The target was small, acid-soluble spore protein I from Paenibacillaceae, and the sequence may be one domain of it: MNTIDLRQAIITRVKDKSNEELTDIIQDSIGSDERALPGLGVLFEMIWQDSSASDQSRMVNSLHQHLHTDSGAPESGLGHS

The starting binder, a 76-residue minibinder, was: SIDELLEKIISLVPFMLLDSKYSKKVKELYKKLIEAYEKGDKEEALKLLKEIVDEMKEEDKEILKQFVEEFDKMIQ

Computed backbone of the complex, before any changes:
């Protein structure tokens, strides 16, 4: 009996998708069915692994900023000094 | 386990439905699948999954079929 791997199934599902199709998938997952979140996580894994350290830092900064800046967030990063 | 495999299927199907290439029929079958899953009705979930596989585009059918066939074996 083979062990079925969800991560591999997600990778196989998206490997032939265009940038536009991948964008649509990500956008459609936002705020939708929570059950699709593991699939989105696999996509993020791949993006992260293929990103430079600089891009990884940008992604983390964006996440941190989102978590600490609710709706109506002012400009940050430029407003200090 | 049967429950772990079903959890994987329940994560895979909604992901496949993203980007909206699927008909309203498939989306309605998915909602019935979730209802069966929430009730713990594994026989109904299997029935609905077979219907979903039959309706899927070839790419998704080949991927999902592997999971559903394994789930079917575990129920037997």
């Amino acid at each position: 009996m083979n062990t079925i791997d969800l991560r591999q199934a997600i990778i196989t599902r998206v490997k032939d998708k265009s940038n536009e199709e991948l964008t649509d998938i990500i956008q459609d997952s936002i705020g939708s069915d929570e059950r699709a979140l593991p699939g989105l996580g696999v996509l993020f894994e791949m993006i992260w692994q293929d990103s430079s350290a600089s891009d990884q830092s940008r992604m983390v900064n964006s996440l941190h900023q989102h978590l600490h800046t609710d709706s109506g967030a002012p400009e940050s990063g430029l407003g200090h000094s | 386990s049967i429950d772990e495999l079903l959890e994987k299927i329940i994560s895979l199907v909604p992901f496949m439905l993203l980007d909206s290439k699927y008909s309203k029929k498939v989306k309605e079958l998915y909602k019935k699948l979730i209802e069966a899953y929430e009730k713990g009705d594994k026989e109904e979930a299997l029935k609905l999954l077979k219907e979903i596989v039959d309706e899927m585009k070839e790419e998704d059918k080949e991927i999902l079929k592997q999971f559903v066939e394994e789930f079917d074996k575990m129920i037997q």

Everything that follows, the shapes as well as the verdicts on binding, was computed from predicted structures; nothing was measured at the bench.

## Mutant 1: F15N and S20K

We began on the binder's first helix. Phe15 sat against a largely greasy patch of the target: Ile10, Val14, Ile25, Gly39 and Leu43, with Arg13 alongside. F15N put a small polar amide there. The second change, S20K, fell in the loop after that helix, where Ser20 had no steady contact with the target.

The result was a large predicted loss, and the baseline stayed as it was. Neither new side chain was placed reliably, so there were no new contacts to read. A likely reason is that asparagine was too small and too polar to replace an aromatic ring among nonpolar residues, though S20K may have contributed.

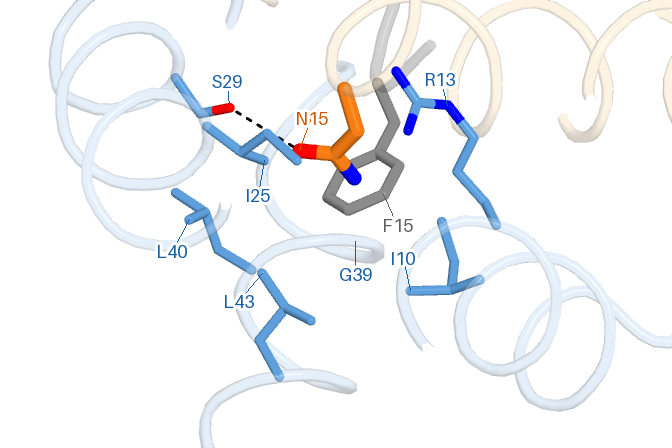
F15N in the binder, with the old side chain in gray, the new one in orange, and target residues Ile10, Arg13, Ile25 and Leu43 in blue. Throughout, dashed lines are the polar contacts of just the one model drawn; some don't hold up in repeat predictions, and the text doesn't count them.

## Mutant 2: M16Q and L18K

Next came two neighbors on the same helix. The backbone of Met16 made a hydrogen bond to the target's Arg13, while the Leu18 side chain lay against the target's Asp28 and Ser29. M16Q brought in a polar amide, and L18K a long, positively charged chain.

Predicted affinity fell sharply, so neither change was kept. Again the model gave no dependable position for either side chain. Lysine's charge might have been expected to suit Asp28, so charge alone doesn't account for the loss, and the pair can't tell us which change did the harm.

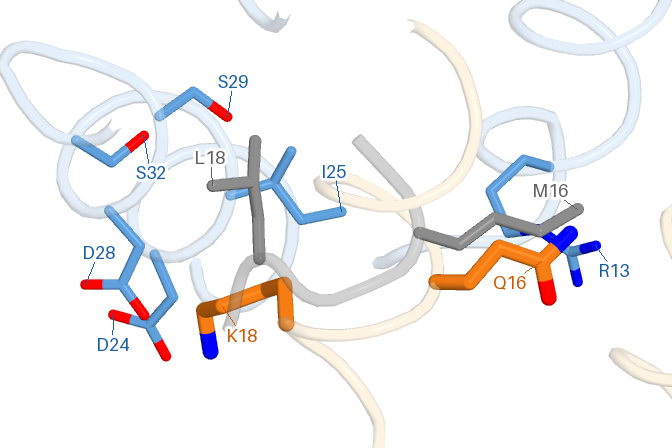
M16Q and L18K on the binder's first helix, with the target's Arg13, Asp28 and Ser29.

## Mutant 3: F15Y and D19N

This mutant returned to Phe15, still set in its mostly nonpolar patch. F15Y kept the ring and added a hydroxyl. One helical turn further on, Asp19 touched the target's Ile25, and D19N swapped its negative charge for a neutral amide.

By the score it was far inferior to the baseline, which remained the starting design. Neither replacement had a trustworthy placement. The tyrosine hydroxyl may have been a poor fit for such nonpolar surroundings, but D19N came along with it, so the blame can't be assigned from this mutant alone.

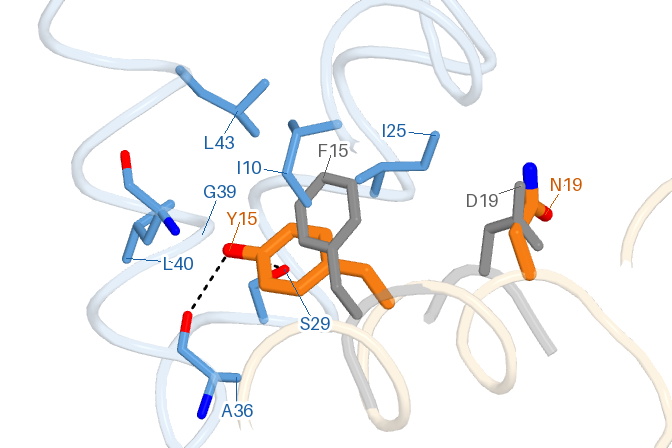
F15Y and D19N in the binder, near the target's Ile10, Ile25, Gly39 and Leu43.

## Mutant 4: P14A and E62K

Pro14, also on the first helix, rested against the target's Arg35 and Ala36. P14A trimmed it to a methyl group. Far along the chain, on the fourth helix, E62K reversed the charge of a residue with no steady contact.

This one was superior by the score, a plain gain, and both changes went into the baseline. Ala14 still lay against Arg35 and Ala36, and Lys62 still had no steady contact. Nearby, the Ser11 side chain gained a hydrogen bond to the backbone of Arg35 but lost its contact with Pro38, and Met16 now rested on Arg13. These shifts don't settle the cause; what they show is that the smaller side chain kept the old contacts at position 14.

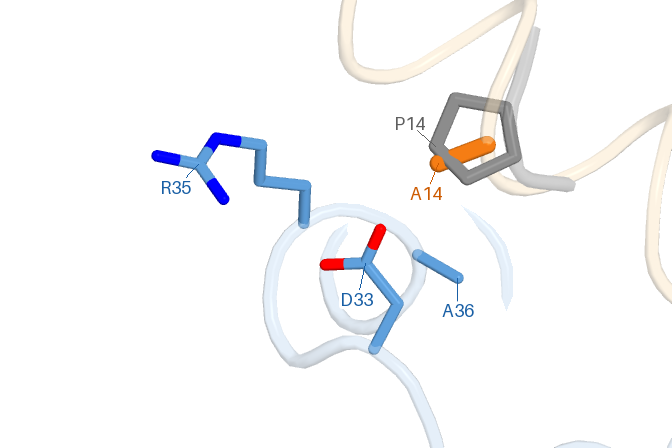
P14A in the binder, beside the target's Arg35 and Ala36.

## Mutant 5: L18A and D19Q

In the new baseline, Leu18 covered the target's Asp28, Ser29 and Ala36, and Asp19 formed a salt bridge with Arg13. L18A removed most of the first side chain. D19Q gave up the charge at the second but kept a polar group on a longer chain.

The pair brought a predicted gain, and both changes were carried forward. Ala18 only grazed Asp28, Ser29 and Ser32. Gln19 made a hydrogen bond to Arg13 and also rested on Ile25. Phe67 gained contact with Asp5, while the backbone hydrogen bond from Met16 to Arg13 disappeared. Glutamine's mix of polarity and length may have let it serve both neighbors, although the separate effect of L18A is unknown.

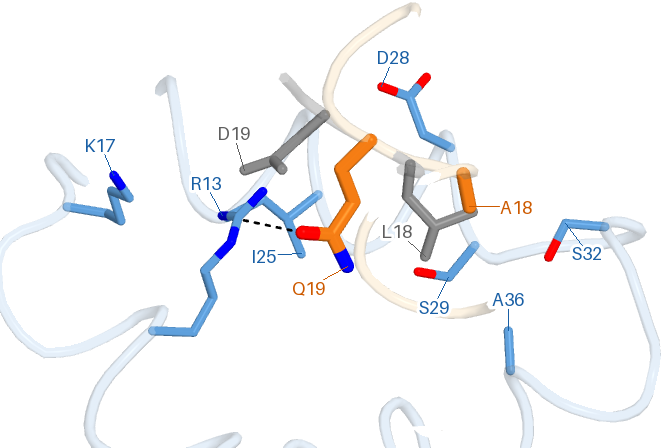
L18A and D19Q in the binder, with the target's Arg13, Ile25, Asp28 and Ser29.

## Mutant 6: K8Q and K61A

Near the start of the first helix, Lys8 made marginal contact with the target's Ile4 and Leu6. K8Q replaced its charged chain with a shorter, neutral one. K61A, on the fourth helix, shortened a lysine that had no steady contact.

Predicted affinity fell, and the baseline kept both lysines. Gln8 touched Asp5 and Leu6 only lightly, and Ala61 had no steady contact. One possible reason is the loss of positive charge close to the acidic Asp5, but the contacts were too slight to make that firm.

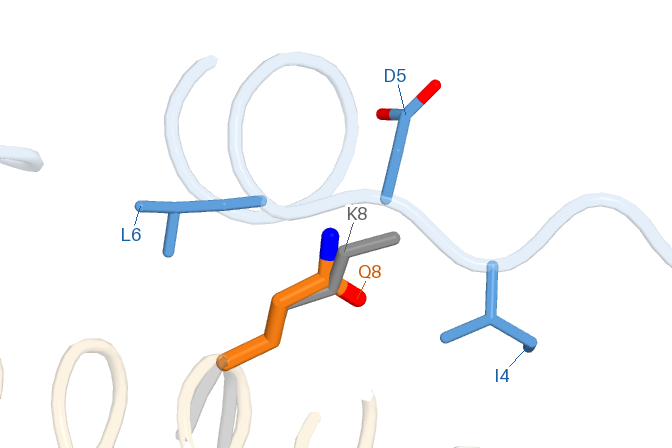
K8Q in the binder, near the target's Ile4, Asp5 and Leu6.

## Mutant 7: F15L and F67Y

Phe15 now lay against Ile10, Val14, Ile25, Gly39 and Leu43. F15L kept it nonpolar but took away the ring. On the fourth helix, Phe67 touched Ile4, Asp5 and Ala9, and F67Y added a hydroxyl there.

A large predicted loss followed, and neither change was adopted. Leu15 kept only its contact with Gly39. Tyr67 held on to Ile4 and Ala9 but not Asp5. Elsewhere Lys8 gained contact with Ile4, while Leu12 lost Leu6 and Ile63 lost Ala9. Leucine's smaller, nonaromatic side chain probably filled the patch less well, with any effect of F67Y mixed in.

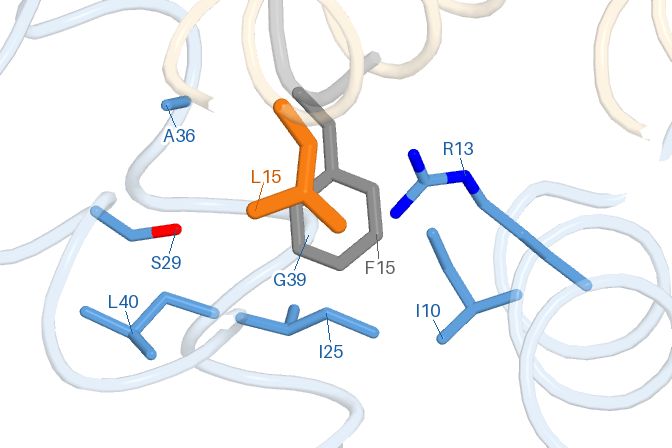
F15L in the binder, with the target's Ile10, Ile25, Ala36 and Gly39.

## Mutant 8: L12Y and Y30F

Leu12, on the first helix, rested on the target's Leu6 and Ala9. L12Y made it larger, aromatic and partly polar. On the second helix, Tyr30 lay against Asp33 and shared a hydrogen bond with it; Y30F removed the hydroxyl.

The mutant was inferior by the score, and the baseline didn't move. Tyr12 actually reached more of the target, adding Ile10 and Arg13 to its earlier partners. Phe30 merely brushed Asp33 and Arg35, and Phe67 lost Asp5. Without a hydroxyl, Phe30 could not keep the side-chain hydrogen bond, which may explain part of the loss; extra contact at position 12 did not make up for it.

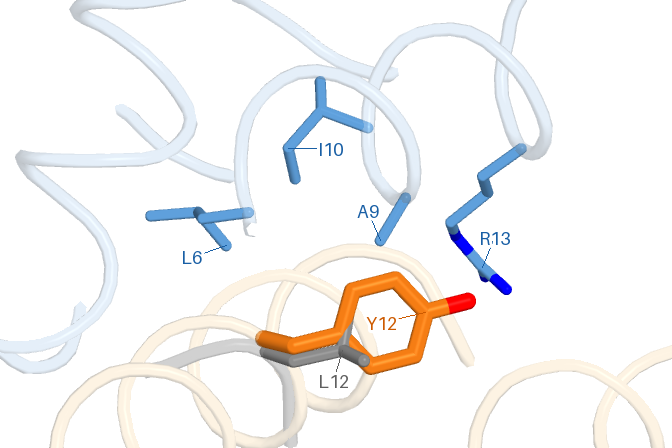
L12Y in the binder, near the target's Leu6, Ala9, Ile10 and Arg13.

## Mutant 9: M16A and Q66Y

Met16 now had only light contact with the target's Arg13, and Gln66 on the fourth helix had only light contact with Ile4. M16A cut the first side chain short, and Q66Y put a large aromatic ring at the second position.

Predicted affinity dropped by a wide margin, so Met16 and Gln66 stayed. Ala16 still skimmed Arg13, and Tyr66 skimmed Thr3 instead of Ile4. Ile63 lost Ala9, and Phe67 lost Asp5. Such small local differences don't explain so large a loss, and the two changes can't be separated.

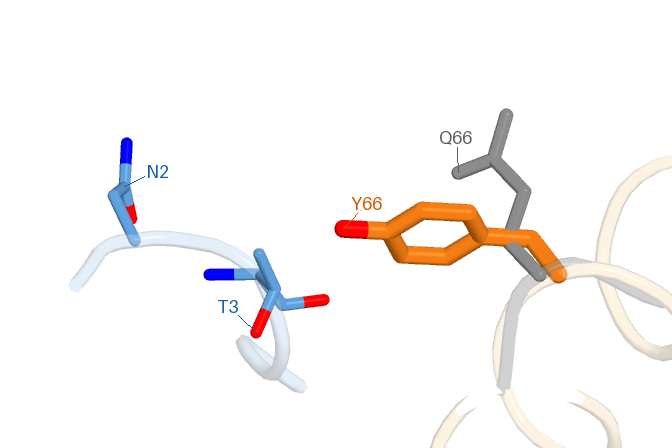
Q66Y in the binder, with the target's Asn2 and Thr3.

## Mutant 10: E4G and S11Y

The Ser11 side chain was hydrogen-bonded to the backbone of the target's Arg35. S11Y exchanged this small residue for a large aromatic one. Earlier on the same helix, E4G removed the side chain of Glu4, which had no steady contact.

The outcome was a predicted gain, and both changes joined the baseline. Tyr11 lay across Leu6, Arg35 and Pro38. Glu59, on the fourth helix, gained contact and a salt bridge with Arg13, while Tyr30 lost its contact and hydrogen bond with Asp33. The broad ring probably helped by covering a mixed surface that serine was too small to span, though E4G was not tested apart from it.

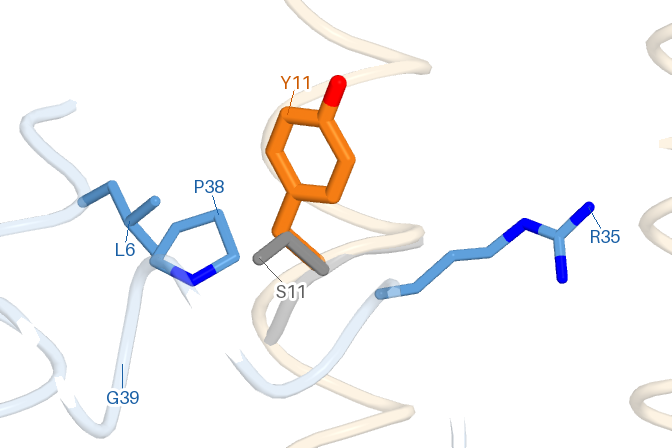
S11Y in the binder, beside the target's Leu6, Arg35 and Pro38.

## Mutant 11: Y30R and K73R

By this stage Tyr30 only skirted the target's Asp33 and Arg35. Y30R placed a positive charge there. K73R, on the fourth helix, kept the charge of a residue with no steady contact.

The score put this mutant below the baseline, and the changes were dropped. Arg30 brushed Asp33 alone, and Arg73 had no steady contact. Ser20 gained hydrogen bonds to Asp28 from both its backbone and its side chain, but Leu12 lost Leu6, Glu59 lost its packing against Arg13, and Gln66 lost Ile4. Like charges on Arg30 and the target's Arg35 may have worked against each other, although nearby Asp33 makes that uncertain.

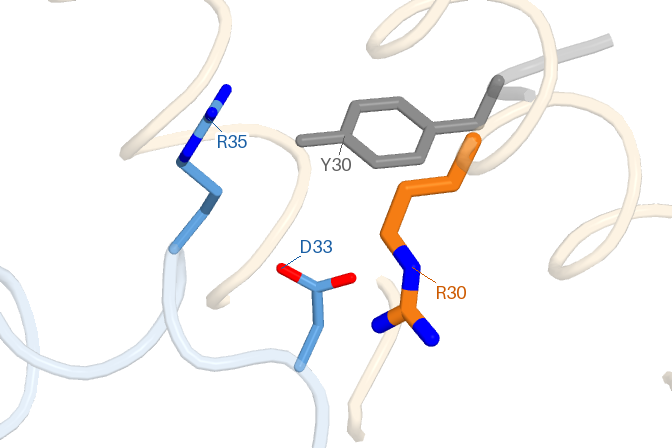
Y30R in the binder, near the target's Asp33 and Arg35.

## Mutant 12: E59N and M74K

Glu59 formed salt bridges with the target's Arg13 and Lys17. E59N removed its charge and shortened it. Near the end of the same helix, M74K introduced a positive charge where Met74 had no steady contact.

A predicted loss resulted, and Glu59 and Met74 remained. Asn59 had only faint contact with Arg13 and Lys17, and Lys74 had no steady contact. Phe15 and Met16 moved onto Arg13, and Tyr30 regained its hydrogen bond to Asp33, yet Leu12 lost Leu6, Phe15 lost Val14, and Asp60 lost its packing on Arg13. Neutral asparagine could not form the salt bridges, which is a plausible reason for the fall.

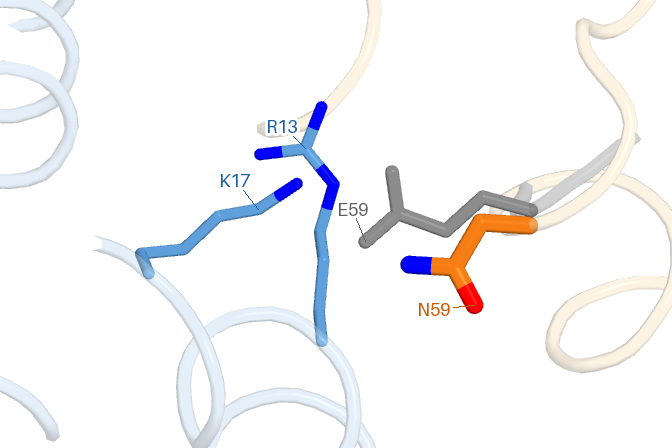
E59N in the binder, with the target's Arg13 and Lys17.

## Mutant 13: A14Y and E59D

Ala14 sat against the target's Arg35 and Ala36, and A14Y enlarged it greatly. At Glu59, still bridging Arg13 and Lys17, E59D kept the negative charge on a shorter side chain.

The predicted loss was large, and the baseline held. Tyr14 formed hydrogen bonds to Ser32 and to the backbone of Asp33, and touched Asp33, Arg35 and Ala36. Asp59, however, had no steady contact. Ile10 lost Arg35, Asp60 lost its packing on Arg13, and Gln66 lost Ile4, while Phe15 and Met16 gained contacts with Arg13. Aspartate was probably too short to hold the salt bridges; how much the bulky tyrosine cost was unclear here.

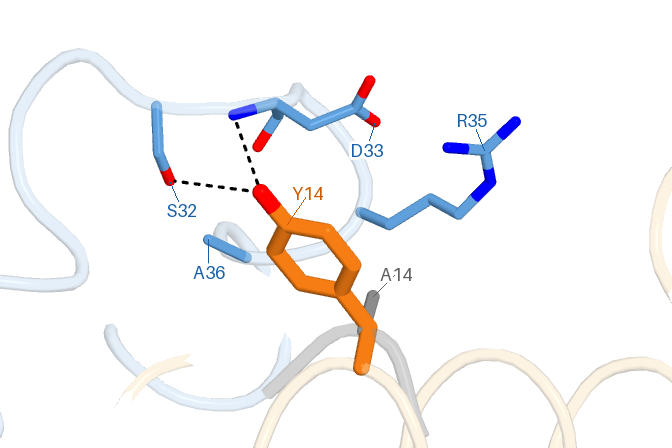
A14Y in the binder, with the target's Ser32, Asp33, Arg35 and Ala36.

## Mutant 14: A14Y and E38Q

A14Y was tried again from the same baseline, with Glu59 intact. Its companion was E38Q on the second helix, where Glu38 had light contact with the target's Arg35. That change removed a negative charge.

Once more, predicted affinity fell a long way, and Ala14 and Glu38 were kept. Tyr14 made a hydrogen bond to the backbone of Asp33 and touched Asp33, Arg35 and Ala36. Gln38 had no steady contact, Ile10 lost Arg35, and Gln66 lost Ile4. Added contacts at position 14 thus came with a large loss for a second time. Excess bulk is a reasonable suspect, but losing the charge opposite Arg35 could also have mattered.

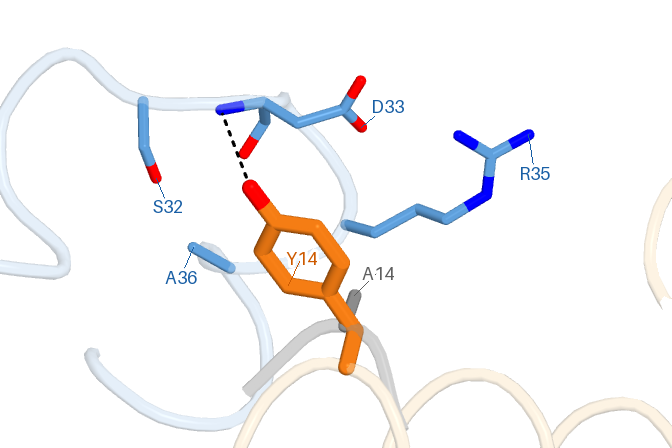
A14Y in the binder, shown with the target's Asp33, Arg35 and Ala36.

## Mutant 15: E59G and E70D

Here E59G removed the whole side chain that bridged Arg13 and Lys17. Further along the fourth helix, Glu70 lay against the target's Ile4, and E70D shortened it while keeping its charge.

This mutant was inferior by the score, and both glutamates stayed in the baseline. Gly59 had no steady contact, whereas Asp70 still rested on Ile4. Leu12 lost Leu6, Phe15 lost Val14, and Asp60 lost its packing on Arg13, despite new contacts from Phe15 and Met16 to Arg13 and a hydrogen bond from Tyr30 to Asp33. With no side chain, Gly59 could not make either salt bridge, the likeliest reason for the loss.

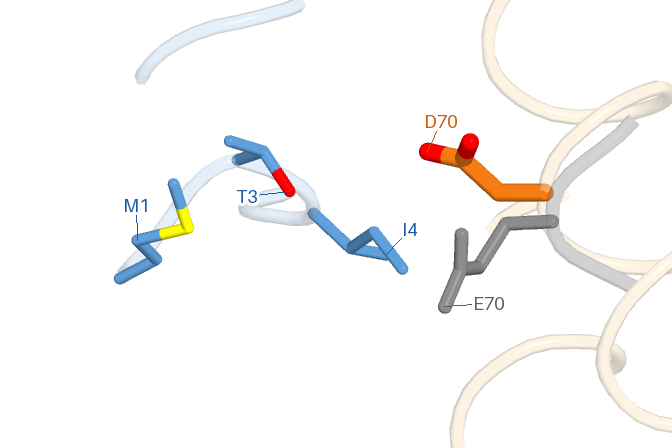
E70D in the binder, near the target's Met1, Thr3 and Ile4.

## Mutant 16: F15Y and E70I

F15Y was tried again, now with different company. Phe15 still covered Ile10, Val14, Ile25, Gly39 and Leu43, while Glu70 still touched Ile4. E70I replaced that acid with a nonpolar, branched side chain.

The drop in predicted affinity was large, and neither change was retained. Tyr15 kept Ile10 and Gly39 and picked up Arg13, but lost Val14, Ile25 and Leu43. Ile70 stayed on Ile4. Glu59 lost its contact and salt bridge with Arg13, and Asp60 lost its packing there. The added hydroxyl again looked poorly suited to a nonpolar patch, with the effect of E70I unresolved.

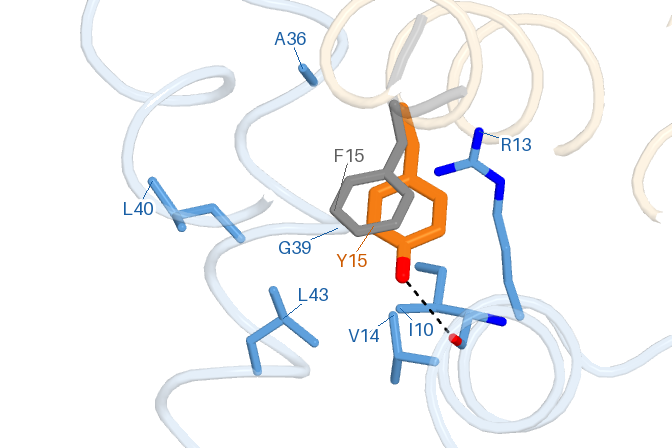
F15Y in the binder, with the target's Ile10, Arg13, Val14 and Leu43.

## Mutant 17: S1H and I63L

Ile63, on the fourth helix, rested on the target's Thr12 and Arg13. I63L kept its size and nonpolar character but changed its branching. At the very start of the chain, S1H replaced a serine that had no steady contact.

The score favored the baseline, a plain predicted loss for the mutant. Leu63 touched the same two residues, and His1 had no steady contact. Tyr30 regained its contact and hydrogen bond with Asp33, but Ile10 lost Arg35, Leu12 lost Leu6, and Glu59 lost its packing on Arg13. Those losses fit the result, yet nothing at position 63 itself explains them.

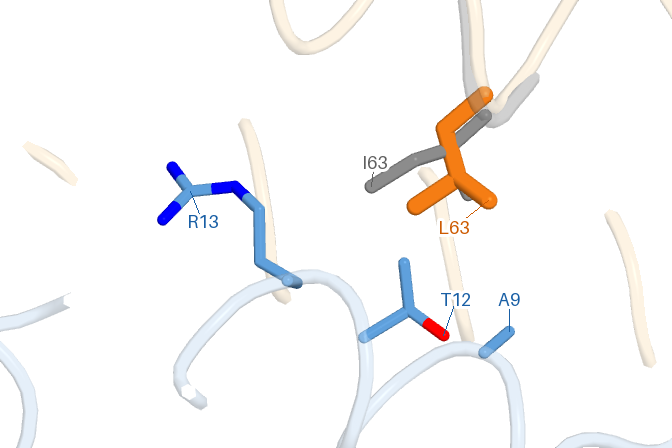
I63L in the binder, beside the target's Ala9, Thr12 and Arg13.

## The best design and what the target wants

The best design was mutant 10, which carried P14A, E62K, L18A, D19Q, E4G and S11Y. Its predicted gain over the starting design was large: SIDGLLEKIIYLVAFMLAQSKYSKKVKELYKKLIEAYEKGDKEEALKLLKEIVDEMKEEDKKILKQFVEEFDKMIQ

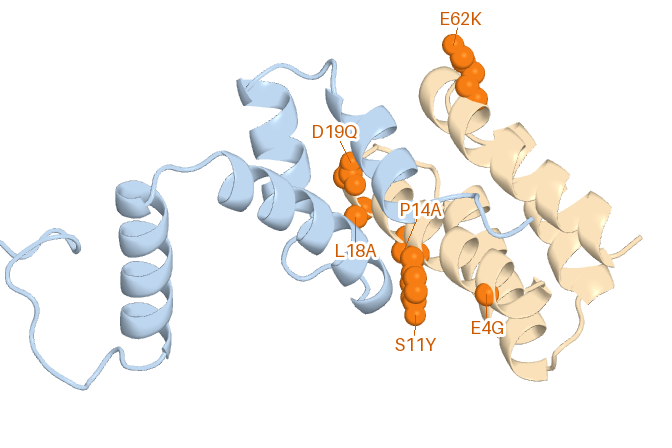
The whole final complex, with the target in pale blue, the binder in pale orange, and the side chains that differ from the start as orange spheres.

The predictions favor a binder whose first helix fills the target's nonpolar patch around Ile10, Val14, Ile25 and Leu43. Phenylalanine at position 15 is the clearest case: asparagine, leucine and tyrosine all came with large losses, and tyrosine did so with two different partners. That position seems to want a full aromatic ring without a polar group.

Position 14, against Arg35 and Ala36, appears to want something small. Alanine came with a gain, and tyrosine with large losses twice, despite its extra contacts. Position 11 can be large: tyrosine there, across Leu6, Arg35 and Pro38, arrived with a gain. Glutamine at 19 and alanine at 18 also did well, but only as a pair.

On the fourth helix, position 59 favors glutamate, whose charge and length together reach Arg13 and Lys17. Asparagine, aspartate and glycine each lost those salt bridges, and each mutant fell. Asp60 adds a second acid facing Arg13.

Other preferences are weaker, because the changes came in pairs. Keeping Lys8, Leu12, Met16, Tyr30 and Ile63 is the safer choice, and Phe67 and Glu70 have not been tested apart from harmful partners. What to avoid is clearer: polar or undersized groups at 15, bulk at 14, and loss of the acid at 59. Nor should contacts simply be counted, since several mutants gained some and still fell in predicted affinity.